# Editing a minibinder against a Haladaptatus DUF7344 protein

The starting design is a 64-residue minibinder whose three helices all meet a mostly helical site on a DUF7344 domain-containing protein from an unclassified Haladaptatus.

Target sequence: MPNSDNYHAPTLALGTAFELLANPMRRQVIYYLRESGQDVASVDELVECVHAETSVVNAPERARVGLVHRHLPKLADHGVIEFDSRSETVRYRDGHRLGAVVAFAAEHER

Starting binder: SSLEEVKAFVKIFAKNLPGEAQEEVIEIFEELLEAEEAGEADEELLKRALKRANEAVARYKKSQ

Co-folded model of the target and the binder:
Amino acid sequence: MPNSDNYHAPTLALGTAFELLANPMRRQVIYYLRESGQDVASVDELVECVHAETSVVNAPERARVGLVHRHLPKLADHGVIEFDSRSETVRYRDGHRLGAVVAFAAEHER
Amino acid sequence: SSLEEVKAFVKIFAKNLPGEAQEEVIEIFEELLEAEEAGEADEELLKRALKRANEAVARYKKSQ
């Protein structure tokens, strides 16, 4: 069952938002989820996205390990996503504060 | 610390700008963090800080 308490507590500490966005794999996950228009994304989709965008050439398994064991749990712990490790699916939790900071990051990462 | 996270964030997204430009953006976000710690930050203050940061980056890019 998703943690709806995190969804109803929309204030993510600003320092936490900066921390979450400091890692390129976490940024690419968030960009993908915001742009895809899908309710749910699979871990396989996220691995493909992150591998293509972070230049982890010939190492999609390293991207998967990092996502599944570190980055997706970290995003879920802060209520940014819902991560179901059993079905390997992810749902983005829309957050007003994080969304504003993400938009700034996306605009300037190019 | 939150300050170190702001500096890391700015280095990612303004790394091609001179140090003076980076310091200006850091100061904008540092001011916002201080307001948040004081319980004085709201969505409007965040939007204004991000707008100021965008304008600063644009200004320095045009001078390049």

Binder Phe9, Phe29, Leu33 and Leu50 lie against a nonpolar surface that includes target Leu14, Phe18 and Phe104. Binder Glu36 forms a salt bridge with target Arg97, and binder Asn54 hydrogen-bonds to target His108.

All structures and binding effects here are computed, and none has been tested experimentally. Each variant is made from and compared with the template, the best design so far. Edits always name binder residues.

## Ile12Val and Phe29Ser

Ile12, in helix 1, touches target Ala22, while Phe29, in helix 2, meets target Phe18 and Phe104. What happens when both shrink?

Prediction: The pair is computed to be highly unfavorable, and no reliable bound arrangement emerges. Losing an aromatic ring between two target rings is a plausible cause, though the edits cannot be separated.

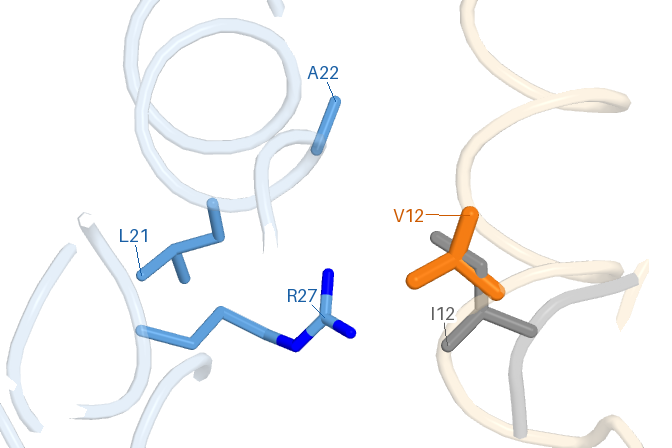
Ile12Val near target Leu21, Ala22 and Arg27, with the old side chain gray, the new one orange and target residues blue. Each close-up shows one of several predicted models, with close polar atoms joined by dashes; the text goes by what most predictions agree on, which may be fewer bonds.

## Glu5Asp and Glu43Trp

Glu5, in helix 1, rests against the similarly charged target Glu19. Glu43, in helix 3, touches target His96. How do a shorter acid and a large ring fare?

Prediction: Together they are predicted to improve binding, and both enter the template. Asp5 stays near Glu19 and adds target Phe18, while Trp43 spans target His96 and Ala100. Extra buried surface may help, but neither edit can be credited alone.

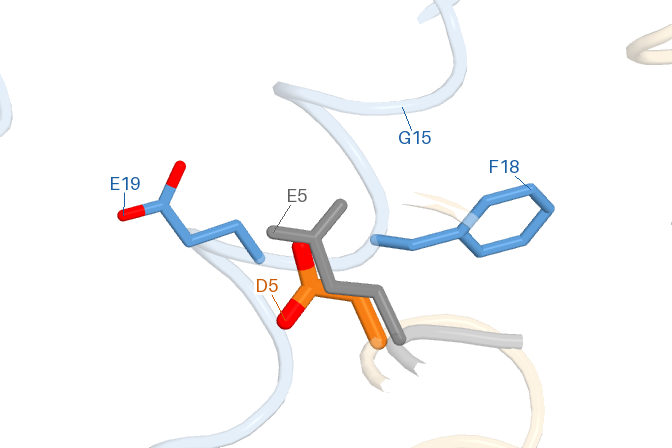
Glu5Asp beside target Gly15, Phe18 and Glu19.

## Leu50Ala

Leu50, in helix 3, lies against target Ala100 and Phe104. How does alanine compare?

Prediction: The calculation strongly disfavors it. Ala50 only grazes those residues, probably leaving a gap in the nonpolar interface.

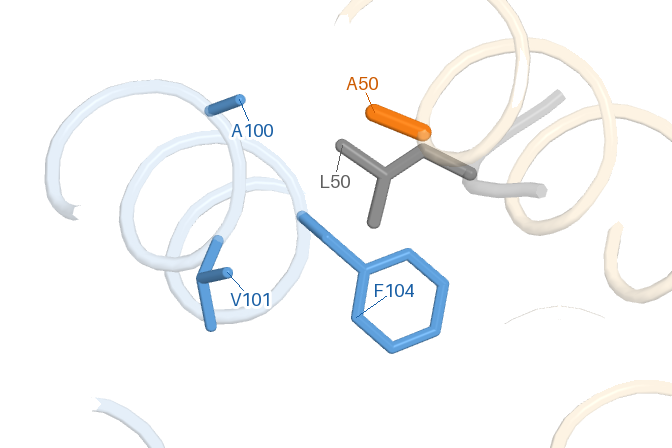
Leu50Ala beside target Ala100, Val101 and Phe104.

## Ile12Val and Leu46His

In the template, Ile12 touches target Ala22 and Arg27, and Leu46, in helix 3, sits against target Leu14 and Arg97. What follows from valine and histidine here?

Prediction: This variant is much less likely to bind, by the model. His46 keeps both neighbors and hydrogen-bonds to Arg97, but Val12 only brushes Arg27. Binder Asp5 and Leu33 lose target Phe18, and Trp43 loses target Ala100, so looser packing may outweigh the new bond.

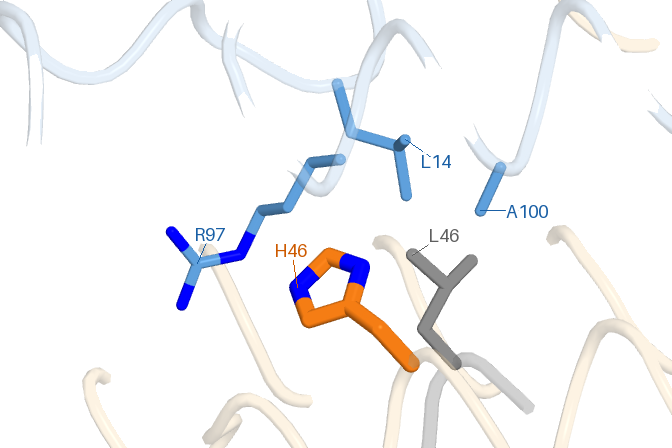
Leu46His among target Leu14, Arg97 and Ala100.

## Ile12Val and Leu46Asp

Ile12, beside target Ala22 and Arg27, again becomes valine. What if Leu46, beside target Leu14 and Arg97, becomes an acid?

Prediction: The combination is predicted to be very damaging. Asp46 forms a salt bridge with Arg97 but gives up Leu14, and Val12 has no lasting contact. The charge pair may not repay the lost nonpolar contact, although Val12 could also be responsible.

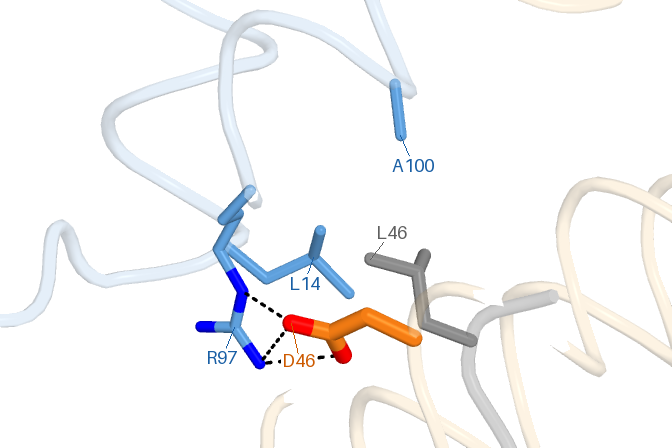
Leu46Asp among target Leu14, Arg97 and Ala100.

## Ser2Thr and Asn54Met

Ser2, in helix 1, skims target Gly15. Asn54, in helix 3, touches target Phe104 and hydrogen-bonds to target His108. How do threonine and methionine compare?

Prediction: They are predicted to impair binding. Thr2 remains peripheral, while Met54 touches Phe104 and His108 without the hydrogen bond, and binder Val57 loses His108. The missing bond is a reasonable suspect, though two residues change.

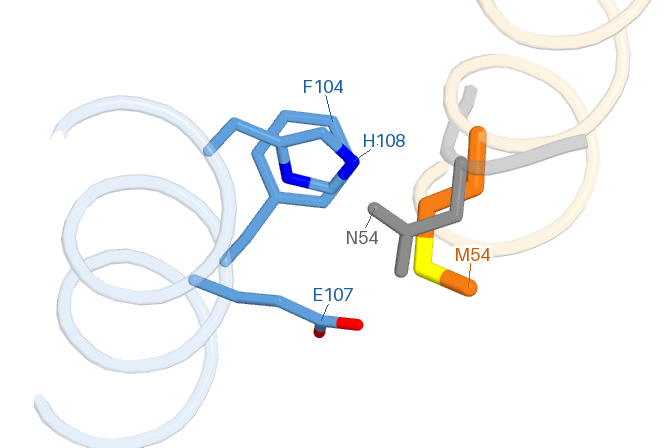
Asn54Met beside target Phe104, Glu107 and His108.

## Asn54Leu

Here Asn54, the neighbor of target Phe104 and hydrogen-bond partner of target His108, changes alone. What does leucine do?

Prediction: It is computed to be strongly unfavorable. Like methionine, leucine reaches both residues but cannot supply the amide's hydrogen bond, suggesting that this position needs polar character.

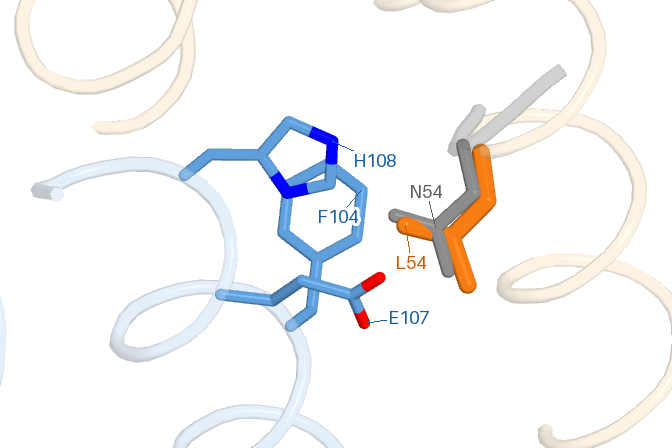
Asn54Leu beside target Phe104, Glu107 and His108.

## Leu33Val and Glu36Val

In helix 2, Leu33 touches target Leu14 and Phe18. Glu36 rests on Leu14, hydrogen-bonds to its backbone and pairs with target Arg97. What if both become valine?

Prediction: Binding is predicted to be severely impaired. Val33 has no consistent contact, Val36 scarcely reaches Leu14, and binder Trp43 and Leu46 shift partners. Valine seems too short here, and it cannot replace glutamate's polar bonds.

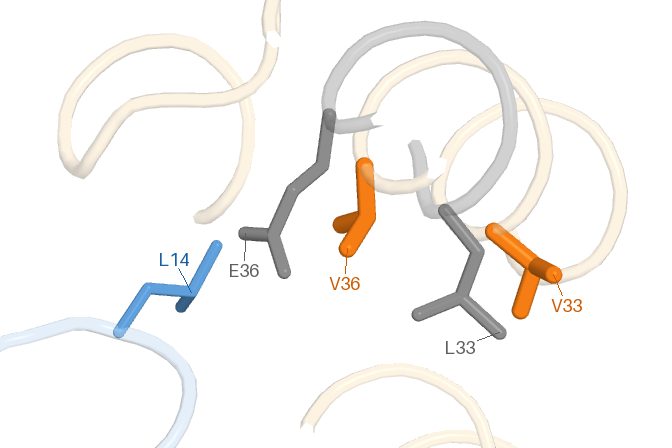
Glu36Val and Leu33Val near target Leu14, with the old binder laid onto the new pose.

## Leu33Glu

Leu33 spans target Leu14 and Phe18. How does glutamate fare there?

Prediction: The edit is disfavored by the calculation. Glu33 keeps Phe18 but loses Leu14, while binder Asp5 loses Phe18 and binder Phe13 loses target His108. A charge probably suits this oily patch poorly.

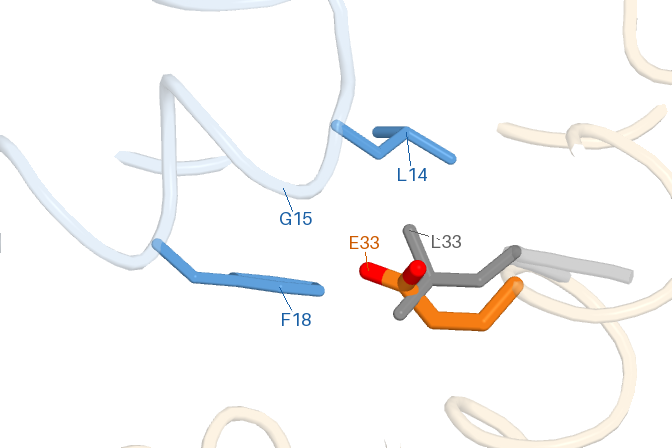
Leu33Glu beside target Leu14, Gly15 and Phe18.

## Phe13Val

Phe13, in helix 1, touches target Arg27, Ala105, His108 and Glu109. What happens with valine instead?

Prediction: Valine is predicted to be advantageous and joins the template. It keeps only Ala105, while binder Val25 gains target Phe104 and binder Ile12 slips from Arg27. The contacts alone do not explain the gain, but a smaller residue may let the helices settle better.

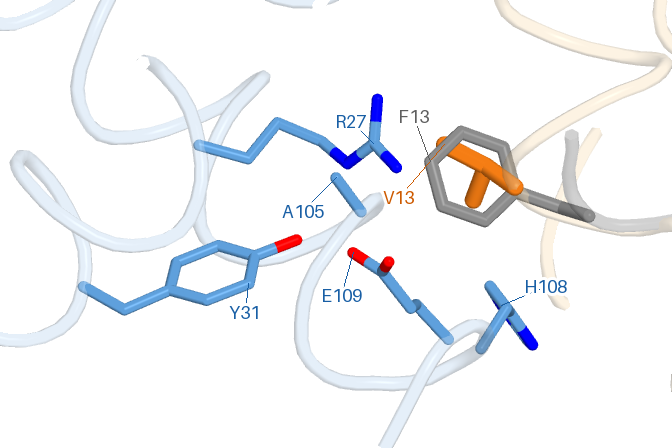
Phe13Val among target Arg27, Tyr31, Ala105, His108 and Glu109.

## Ile12Gln

Ile12 now makes only glancing contact with target Ala22 and Arg27. What does glutamine do here?

Prediction: It is predicted to improve binding greatly and is carried forward. Gln12 hydrogen-bonds to the backbone of Ala22 and to Arg27, which it also lies against, and binder Val13 gains target Arg27 and His108. A long amide appears to satisfy polar groups that isoleucine and valine cannot.

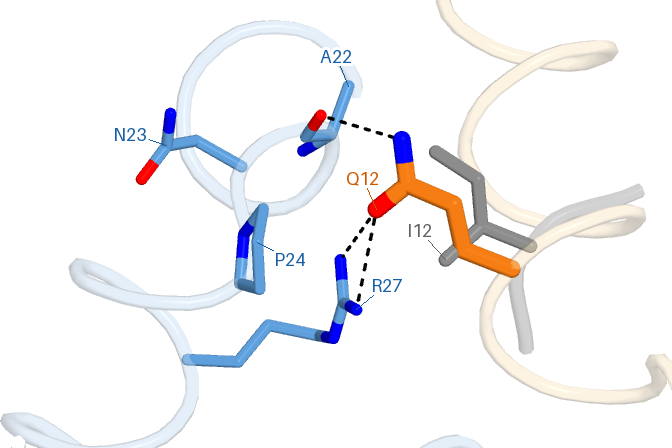
Ile12Gln beside target Ala22, Asn23, Pro24 and Arg27.

## Phe9Asp

Phe9, in helix 1, nestles among target Phe18, Leu21, Val101, Phe104 and Ala105. How does aspartate compare?

Prediction: The edit is predicted to be highly damaging, and the model finds no dependable placement for the binder. A small charged group would likely leave this hydrophobic pocket unfilled and be costly to bury.

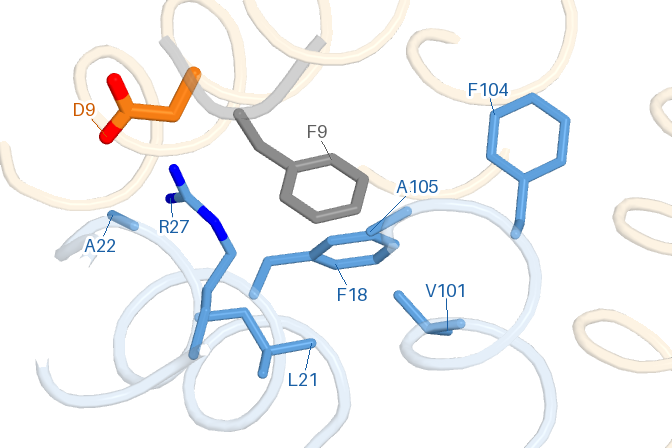
Phe9Asp among target Phe18, Leu21, Ala22, Arg27, Val101, Phe104 and Ala105.

## Leu46Gln

Leu46, against target Leu14 and Arg97, now changes alone. What is the effect of a neutral amide?

Prediction: The variant is less likely to bind, by the model. Gln46 only skims target Leu14, Gly99 and Ala100, and binder Glu36 loses its salt bridge to Arg97. Together with the histidine and aspartate variants, this suggests a preference for nonpolar packing here.

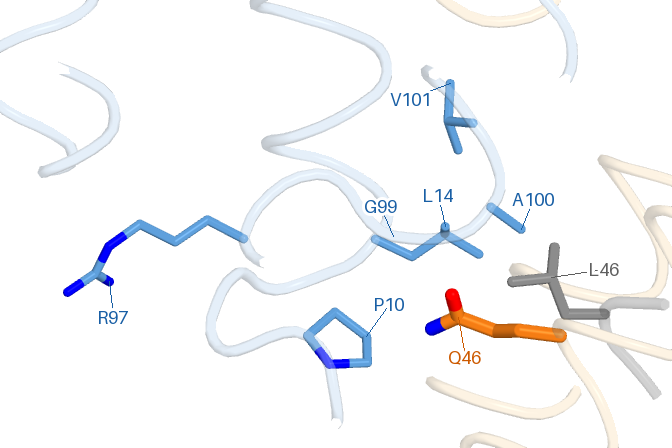
Leu46Gln among target Pro10, Leu14, Arg97, Gly99, Ala100 and Val101.

## Val13Tyr and Glu36Trp

Val13 touches target Arg27, Ala105 and His108. Glu36 meets target Ala13 and Leu14, bonding to the Leu14 backbone and target Arg97. What if both become aromatic?

Prediction: The calculation strongly disfavors the pair and yields no trustworthy complex. Crowding at position 13, the loss of glutamate's bonds, or both could be responsible.

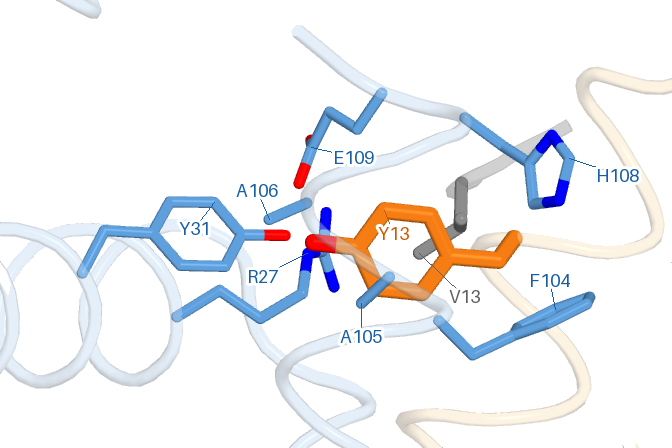
Val13Tyr among target Arg27, Tyr31, Phe104, Ala105, Ala106, His108 and Glu109, with the variant laid onto the earlier design's pose.

## Ser2Asn

Ser2 lightly brushes target Gly15. How does asparagine fare?

Prediction: It is predicted to be tolerated, with essentially no change, and the template keeps serine. Asn2 is just as distant from Gly15, so the position probably contributes little.

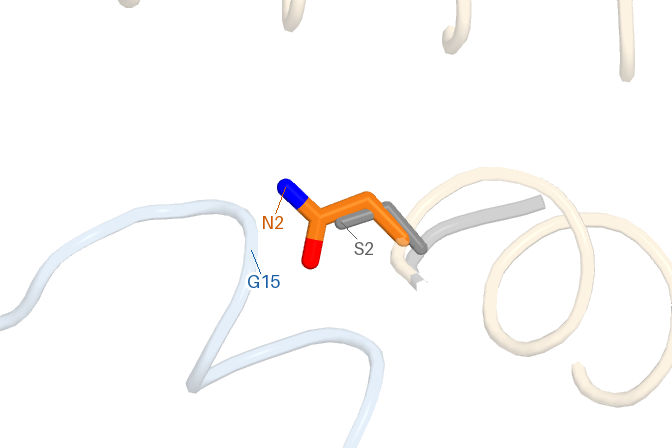
Ser2Asn near target Gly15.

## Ser2Phe and Glu36Trp

Ser2 sits at the fringe near target Gly15, while Glu36 bonds to the target's Leu14 backbone and Arg97. What do rings at these positions do?

Prediction: They are computed to be very unfavorable. Phe2 reaches target Leu14, Gly15 and Phe18, but Trp36 merely grazes Gly15, and binder Gln12 loses its hydrogen bonds. The added packing seems not to replace the lost polar anchors, though neither edit is isolated.

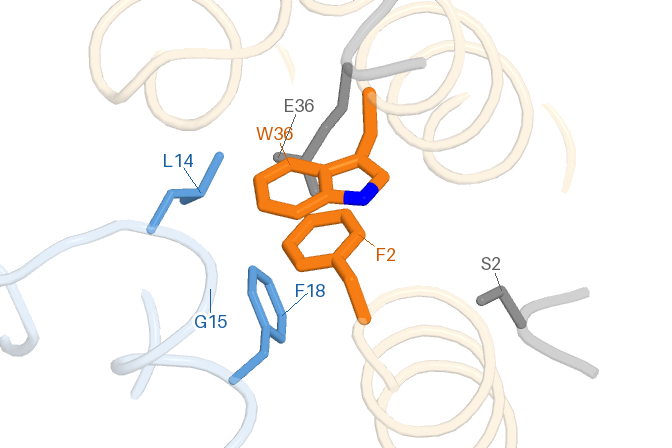
Glu36Trp and Ser2Phe near target Leu14, Gly15 and Phe18, with the old binder laid onto the new pose.

## The final design

The best design carries Glu5Asp, Ile12Gln, Phe13Val and Glu43Trp. It is predicted to bind far better than the start, with a confidently modeled interface.

Final binder: SSLEDVKAFVKQVAKNLPGEAQEEVIEIFEELLEAEEAGEADWELLKRALKRANEAVARYKKSQ

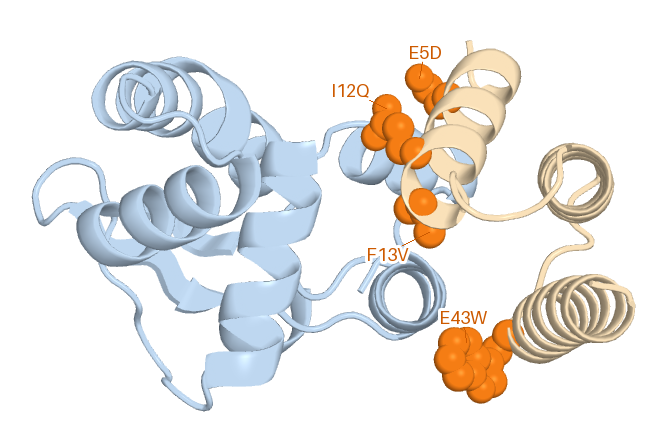
The whole final complex, with the target pale blue, the binder pale orange and the side chains that differ from the start as orange spheres.

## What this target wants

The predictions favor a well-filled hydrophobic center. Binder Phe9 occupies the pocket around target Phe18 and Phe104, with Phe29 against the same rings. Binder Leu33 and Leu46 cover target Leu14, and Leu50 covers target Ala100 and Phe104.

Around that center, they favor specific polar partners: binder Gln12 for the target's Ala22 backbone and Arg27, Asn54 for target His108, and Glu36 for the target's Leu14 backbone and Arg97. Valine is preferred to phenylalanine at binder position 13, and Asp5 with Trp43 is favored as a pair. The evidence for Phe29 and Glu36 comes only from combined edits.

The calculations advise against shrinking the central side chains, making them polar or charged, or exchanging the polar anchors for hydrophobic residues. A new contact is most promising when it leaves the existing anchors intact.